# Editing a nanobody against a DUF6933 domain

This site poses a problem of mixed chemistry. Greasy leucine and isoleucine side chains lie among serines, threonines and an arginine, next to a loop with exposed backbone. A binder has to cover the nonpolar parts without stranding the polar ones.

The target is a DUF6933 domain-containing protein from Gimesia panareensis: MIFRLTHKLNQKLKTGSLDHLALDQNPFADWSCRLFSADRRQYILLSNTCSLYSCVMPGKGNPDAETFVENALDCLRDFTANDAHQWAFRNFIDPDRETVHFSKALNRSVTTSMNQLVECAQDLLIDNRLPPHEVGYRLNEHLLSCIAATKSDGYGTPRDAFQRMVDAKQVELET

The starting nanobody is: DVQLVESGGGLVQPGGSLRLSCAASESTLEDSTIAWYRQGPGEQRELVAVILAIGLALYADSVKGRFTISRDNAKNMVYLLMSNLRPEDTAVYYCNRKNSDPWGQGTQVTVSS

Here is the predicted structure of the unmutated complex.
Amino acid sequence: MIFRLTHKLNQKLKTGSLDHLALDQNPFADWSCRLFSADRRQYILLSNTCSLYSCVMPGKGNPDAETFVENALDCLRDFTANDAHQWAFRNFIDPDRETVHFSKALNRSVTTSMNQLVECAQDLLIDNRLPPHEVGYRLNEHLLSCIAATKSDGYGTPRDAFQRMVDAKQVELET
Amino acid sequence: DVQLVESGGGLVQPGGSLRLSCAASESTLEDSTIAWYRQGPGEQRELVAVILAIGLALYADSVKGRFTISRDNAKNMVYLLMSNLRPEDTAVYYCNRKNSDPWGQGTQVTVSS
């Protein structure tokens, strides 16, 4: 399992020097993480690197890497359970918790995409006054509305991309 | 600030297809979120599609299932493939970086019998 950390998040978690790891062979076990602020509160964005399927957790209560991994996995368990993806968590995310690596961002394309997600998350937390546990559902299903400041919902969302990963894995297991 | 250049527009019959291109000559598109917009006669400019730097594509409901946005980083290009075109798709189409730069001239798409 790979958690990809920004410089600021790594300073908070104190993991030391970060390597640049290739994408995890299990795409469910690769999560890009971003520390950000909204209204003087710290949050952490957790995004699946392949799909941008995301949840937001409080930044407070993450003093080190071990505590962060526990909190992140608890957040992912609860979030996926409430989004009808408990099967994916139990079978493809949770089992990989036994071996955790910390890494730099996969590439600049992921970093740029994560910056966009953070801007959207900040708007949802500040302007829409969403609680952090609701932000991920909005990002995953309504990202176009957030990016474009439009009332129109779209197609090709992070939730759709994550669902395609789940569907592809089910086909693979049947063969 | 770099202006993007739109091309590939034209006159097409209803149900037809066109591929629009978005190019930058002096900068890379690889690390950018690129959006396609359109503006019909007397209408406000509306978002049509977005492609994130990672390649995730997002679409407005009005074009769902008919349009495909893609990027080719090797060619420094973004494309909008428009299929099953309708008269209401008639507009000038623009590509732009999110939160950026002056609009280009656009490319005219006309869907008419």

Numbering is sequential along each chain, not by an antibody scheme. All structures and changes in binding here are computed, and none is measured.

## Valine in place of Ile54, asparagine in place of Leu58, phenylalanine in place of Tyr59

In the binder's CDR2, Ile54 rests against target Leu52, Val110 and Ser113, Leu58 against target Leu143 and Leu144, and Tyr59 pairs backbones with target Tyr155. This variant shows a large predicted loss in affinity. No reliable pose emerges. Polar asparagine may suit the leucine patch poorly, but the edits cannot be separated.

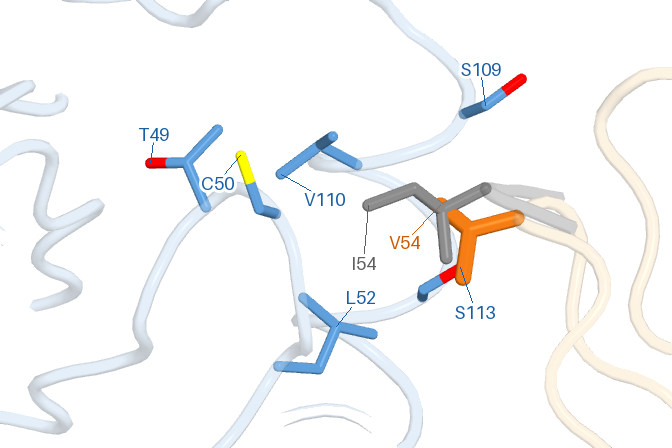
Valine in place of Ile54 near target Leu52, Val110 and Ser113, with the old side chain gray, the new one orange and target residues blue. Throughout, dashed lines are the polar contacts of just the one model drawn; only those that persist from model to model count as bonds in the text.

## Glycine in place of Leu56, aspartate in place of Leu58, serine in place of Lys98

Binder Leu56 covers target Thr157 and Pro158, Leu58 covers the leucine pair, and Lys98 in CDR3 touches target Gln116 and Ile147. Predicted binding is far weaker than in the running best, still the starting design. The placement is uncertain. Losing both leucines while putting a charge against nonpolar surface is a plausible cause.

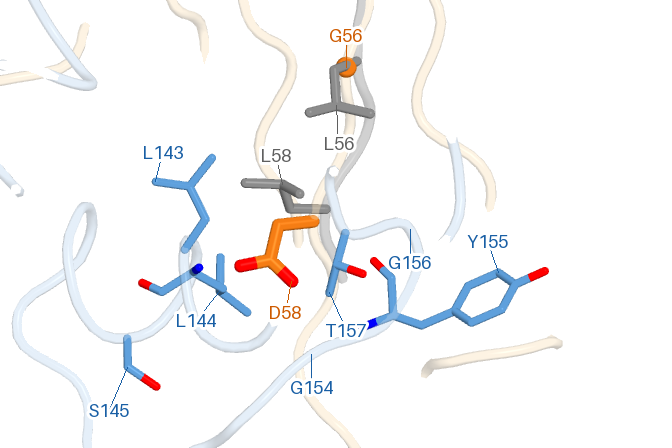
Aspartate in place of Leu58 and glycine in place of Leu56, overlaid on the earlier pose near target Leu143, Leu144 and Thr157.

## Leucine in place of Asp31, alanine in place of Thr33

In CDR1, binder Asp31 forms a salt bridge with target Arg108, while Thr33 grazes target Gln116. These edits make the binder much less sticky in the model, with no dependable pose. Leucine cannot pair with arginine's charge, which may contribute.

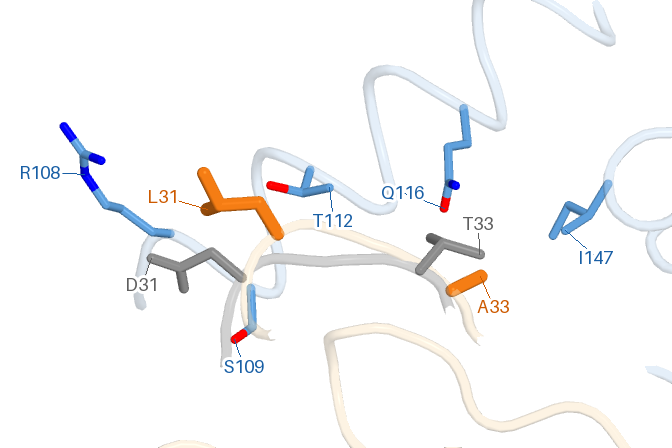
Leucine in place of Asp31 and alanine in place of Thr33, near target Arg108, Thr112 and Gln116.

## Proline in place of Ala53, alanine in place of Lys98

Binder Ala53 sits against target Ser109 and Thr112, and Lys98 against target Gln116 and Ile147. With these edits, predicted binding improves, and both carry forward.

Pro53 also reaches target Ser113, Ala98 only brushes target Ile147, and binder Leu58 picks up target Thr157. Proline may stiffen the loop, or removing lysine may spare the cost of partly burying a charge.

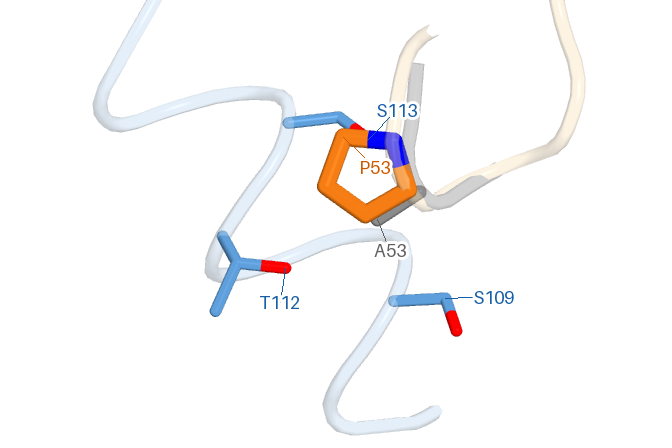
Proline in place of Ala53, beside target Ser109, Thr112 and Ser113.

## Glutamine in place of Asp31, serine in place of Ala57, phenylalanine in place of Leu58

Binder Asp31 holds the salt bridge, Ala57 skims target Tyr155 and Gly156, and Leu58 meets target Leu143, Leu144 and Thr157. The computed result is a large loss in affinity.

Gln31 trades the salt bridge for hydrogen bonds to target Ser109 and Thr112, and Ser57 makes no lasting contact. Phe58 leaves target Leu143 for Gly156 and Pro158. Binder Val50 loses target Ile147, and Ile54 loses its backbone hydrogen bond to target Ser113. The new contacts apparently do not repay those given up.

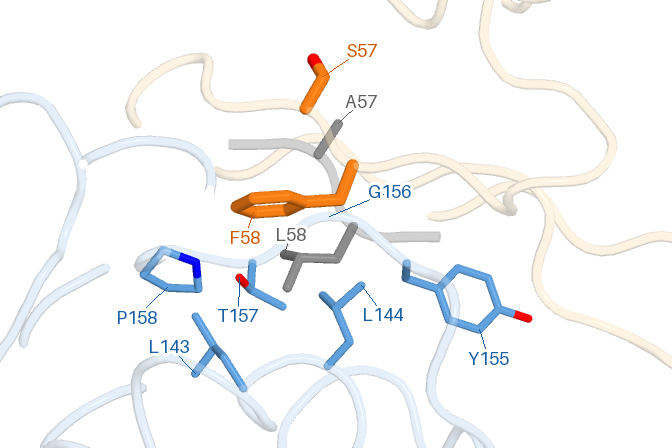
Phenylalanine in place of Leu58 and serine in place of Ala57, near target Leu143, Leu144 and Tyr155 through Pro158.

## Tryptophan in place of Ile54, methionine in place of Leu58

Binder Ile54 nestles among target Leu52, Val110 and Ser113, and Leu58 lies on the leucine pair. Modelled binding is far weaker than in the running best, and no pose is convincing. Tryptophan may be too bulky, though methionine could share the blame.

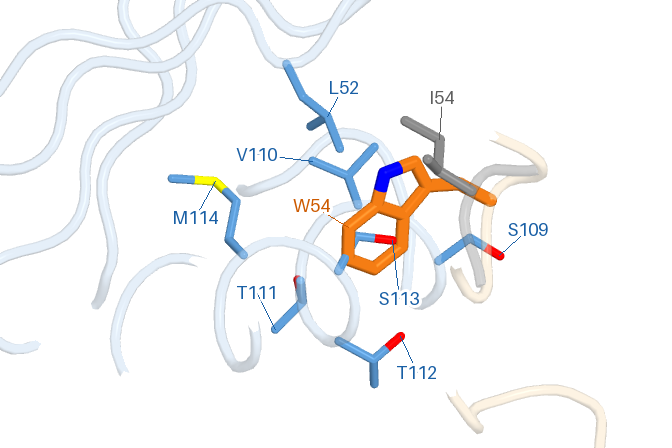
Tryptophan in place of Ile54, overlaid on the earlier pose near target Leu52, Val110 and Ser113.

## Glycine in place of Ile54, valine in place of Leu58

The same two binder residues, covering target Val110 and the leucine pair respectively, now shrink. This leaves the binder far less sticky in the prediction. Without a trustworthy pose, lost nonpolar packing is only a likely explanation.

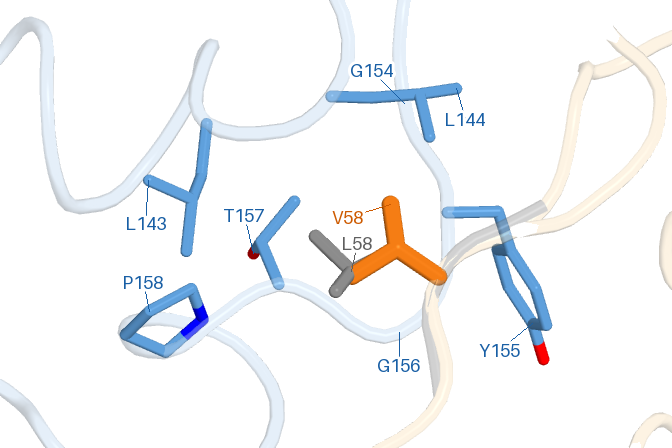
Valine in place of Leu58, overlaid on the earlier pose near target Leu143, Leu144 and Thr157.

## Valine in place of Ile54

Here binder Ile54, which touches target Leu52, Val110 and Ser113, changes alone. Predicted binding holds about steady, and the running best stays.

Val54 keeps those contacts and the backbone hydrogen bond, and adds target Ser109. Isoleucine's extra carbon seems dispensable, which points to the other edits in the first variant as the source of its loss.

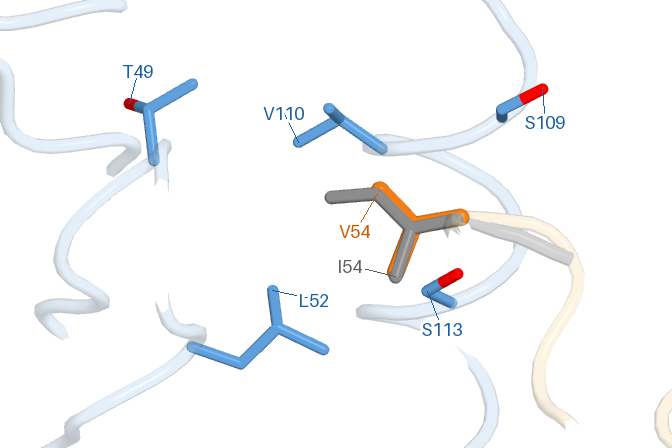
Valine in place of Ile54, among target Leu52, Ser109, Val110 and Ser113.

## Histidine in place of Tyr59

Binder Tyr59 lies against target Tyr155, and their backbones hydrogen-bond. This variant gives a predicted gain in affinity and becomes the running best.

His59 keeps both interactions. Elsewhere, binder Leu52 meets target Ser113, and framework Asp61 touches target Gly154 and pairs backbones with target Asp153. The smaller ring may let this stretch settle against the target loop.

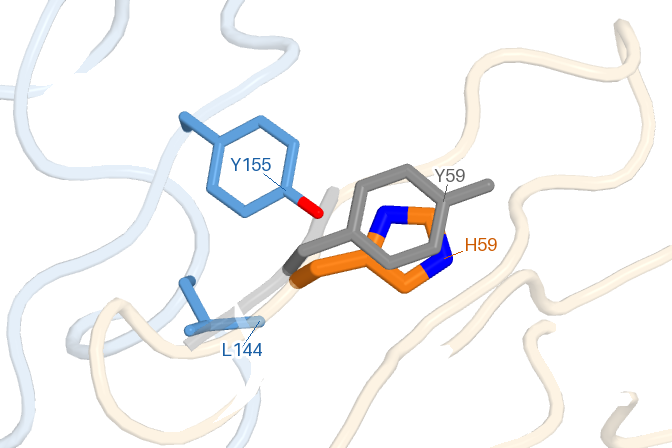
Histidine in place of Tyr59, near target Leu144 and Tyr155.

## Leucine in place of Ile54, glutamate in place of Leu58

Binder Ile54 still sits by target Val110, while Leu58 contacts target Leu143, Leu144, Gly156 and Thr157. Computed binding is far weaker than in the running best, with no clear pose. A carboxylate on the leucine patch is the likelier culprit, though leucine's different branching may also matter.

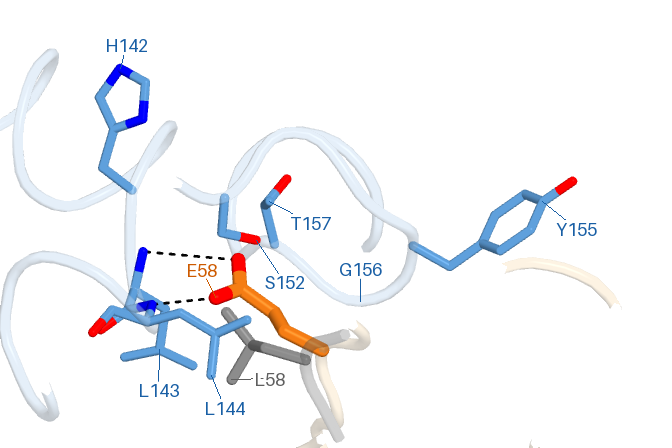
Glutamate in place of Leu58, near target Leu143, Leu144, Gly156 and Thr157.

## Phenylalanine in place of Leu56

Binder Leu56 now rests on target Pro158. The edit renders the binder much less sticky in the model.

Yet Phe56 spreads across target Leu52, Gly156, Thr157, Pro158 and Ala161, and binder Ile54 gains target Ser109. These contacts do not explain the loss.

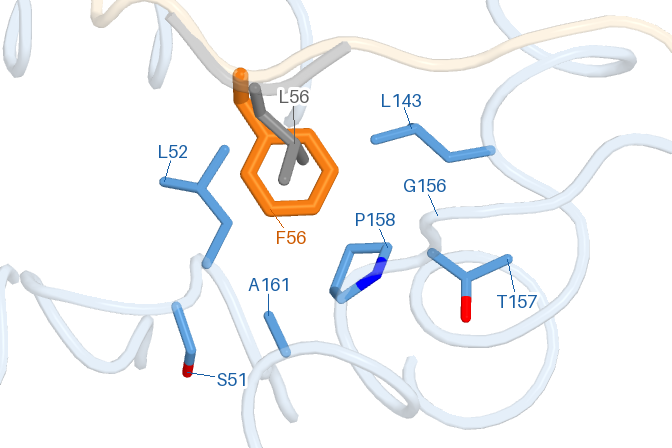
Phenylalanine in place of Leu56, near target Leu52, Thr157, Pro158 and Ala161.

## Tyrosine in place of Leu52

The binder's own Leu52 touches target Ser113. With tyrosine there, predicted binding declines sharply and no firm pose is found. The longer, rigid side chain may not fit against the target helix.

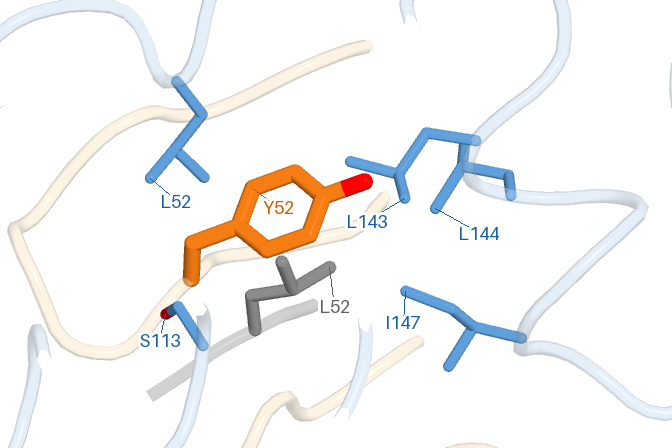
Tyrosine in place of binder Leu52, near target Ser113, Leu143 and Ile147.

## Asparagine in place of Leu52, alanine in place of Pro53, arginine in place of Leu56

Binder Leu52 meets target Ser113, Pro53 meets target Ser109, Thr112 and Ser113, and Leu56 meets target Pro158. The prediction is a large loss in affinity, with the placement unresolved. Replacing both leucines with polar residues probably weakens CDR2's packing, but no edit is isolated.

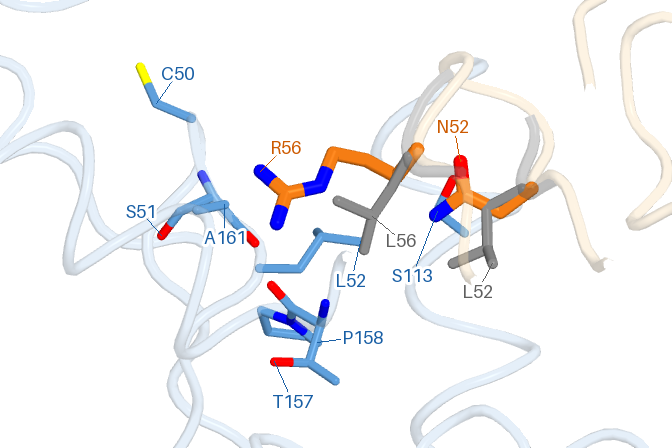
Arginine in place of Leu56 and asparagine in place of binder Leu52, overlaid on the earlier pose near target Leu52, Ser113 and Pro158.

## Valine in place of Ile54, phenylalanine in place of Leu56, valine in place of Ala98

Binder Ile54 contacts target Leu52, Val110 and Ser113, Leu56 contacts target Pro158, and Ala98 just reaches target Gln116 and Ile147. Predicted binding is stronger than in the running best, so all three edits carry forward.

Phe56 covers the same surface as when tried alone. Val54 gives up target Leu52 for Ser109, and Val98 settles on target Ile147. Since phenylalanine alone fared badly, context matters: Val54 may make room for the ring, or Val98 may add enough packing to compensate.

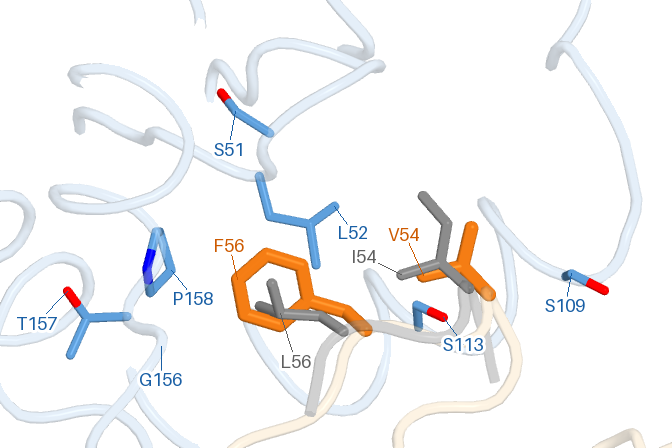
Phenylalanine in place of Leu56 and valine in place of Ile54, near target Leu52, Ser113 and Pro158.

## Valine in place of Thr33, tyrosine in place of Phe56

Binder Thr33 hydrogen-bonds to target Gln116, and Phe56 lies between target Leu52 and Pro158. These edits leave the binder about equally sticky in the model, and neither is kept.

Val33 touches Gln116 without the hydrogen bond, while Tyr56 gains hydrogen bonds to the backbone of target Gly156 and Thr157. Binder Asp61 swaps its bond to target Asp153 for bonds to Ser152. Gains and losses may cancel.

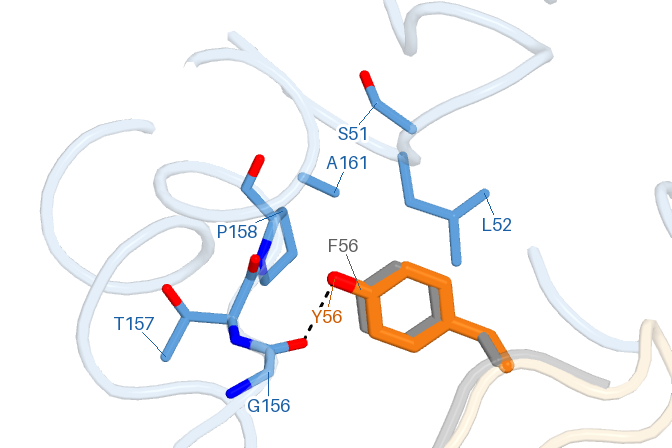
Tyrosine in place of Phe56, near target Leu52, Gly156, Thr157 and Pro158.

## Threonine in place of Asp31, glycine in place of Pro53

Binder Asp31 pairs with target Arg108, and Pro53 leans on target Thr112 and Ser113. With these edits, computed binding declines steeply.

Thr31 touches target Arg108 and Thr112 but cannot form the salt bridge. Gly53 makes backbone hydrogen bonds to target Ser109 and Ser113 but loses proline's packing, and binder Asp61 releases target Asp153. Lost charge pairing and a floppier loop could both contribute.

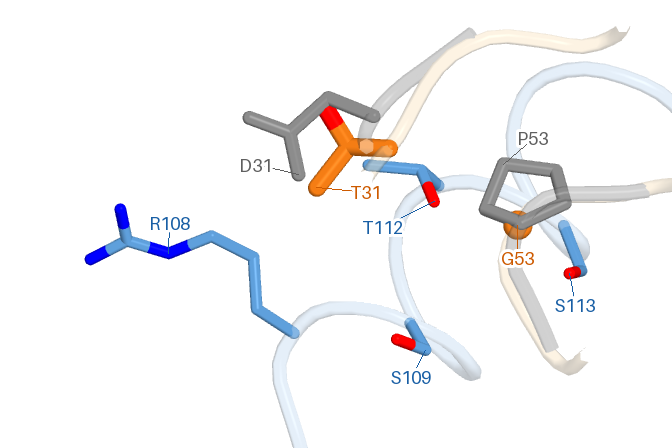
Glycine in place of Pro53 and threonine in place of Asp31, near target Arg108, Ser109, Thr112 and Ser113.

## What this target wants

The best design carries Pro53, Val54, Phe56, His59 and Val98. Its predicted binding is far better than the starting design's, with moderate confidence in the interface.

Its sequence is: DVQLVESGGGLVQPGGSLRLSCAASESTLEDSTIAWYRQGPGEQRELVAVILPVGFALHADSVKGRFTISRDNAKNMVYLLMSNLRPEDTAVYYCNRVNSDPWGQGTQVTVSS

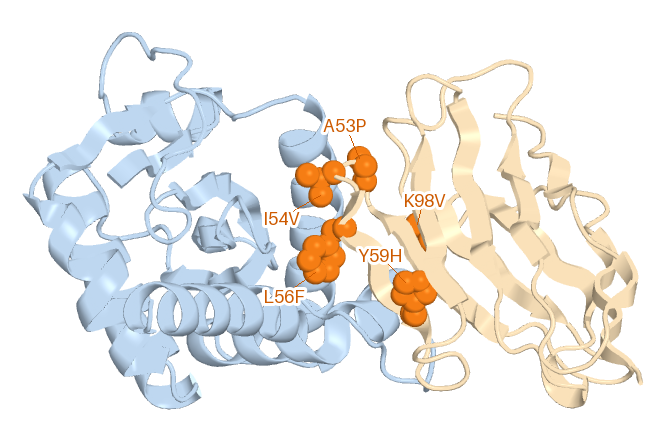
The final complex, with the target pale blue, the binder pale orange and side chains that differ from the start as orange spheres.

The predictions favor a nonpolar core built mainly from CDR2. Binder Leu58, Val50 and framework Leu47 cover target Leu143, Leu144, Ile147 and Ala148, with Val98 joining at Ile147. Against the target helix around Ser113, they favor binder Leu52, Pro53 and valine or isoleucine at 54. An aromatic ring at binder position 56 suits target Leu52 and Pro158, but is favored only alongside Val54 and Val98.

Around that core, they favor binder Asp31 for target Arg108, and backbone pairing from binder His59 and Asp61 to target Tyr155 and Asp153.

They disfavor tyrosine at binder position 52 and, less certainly, extremes of size at 54 or polar residues in the core. Every variant replacing binder Asp31 or Leu58 is predicted to bind far worse, though always with other edits present, so both are best left alone.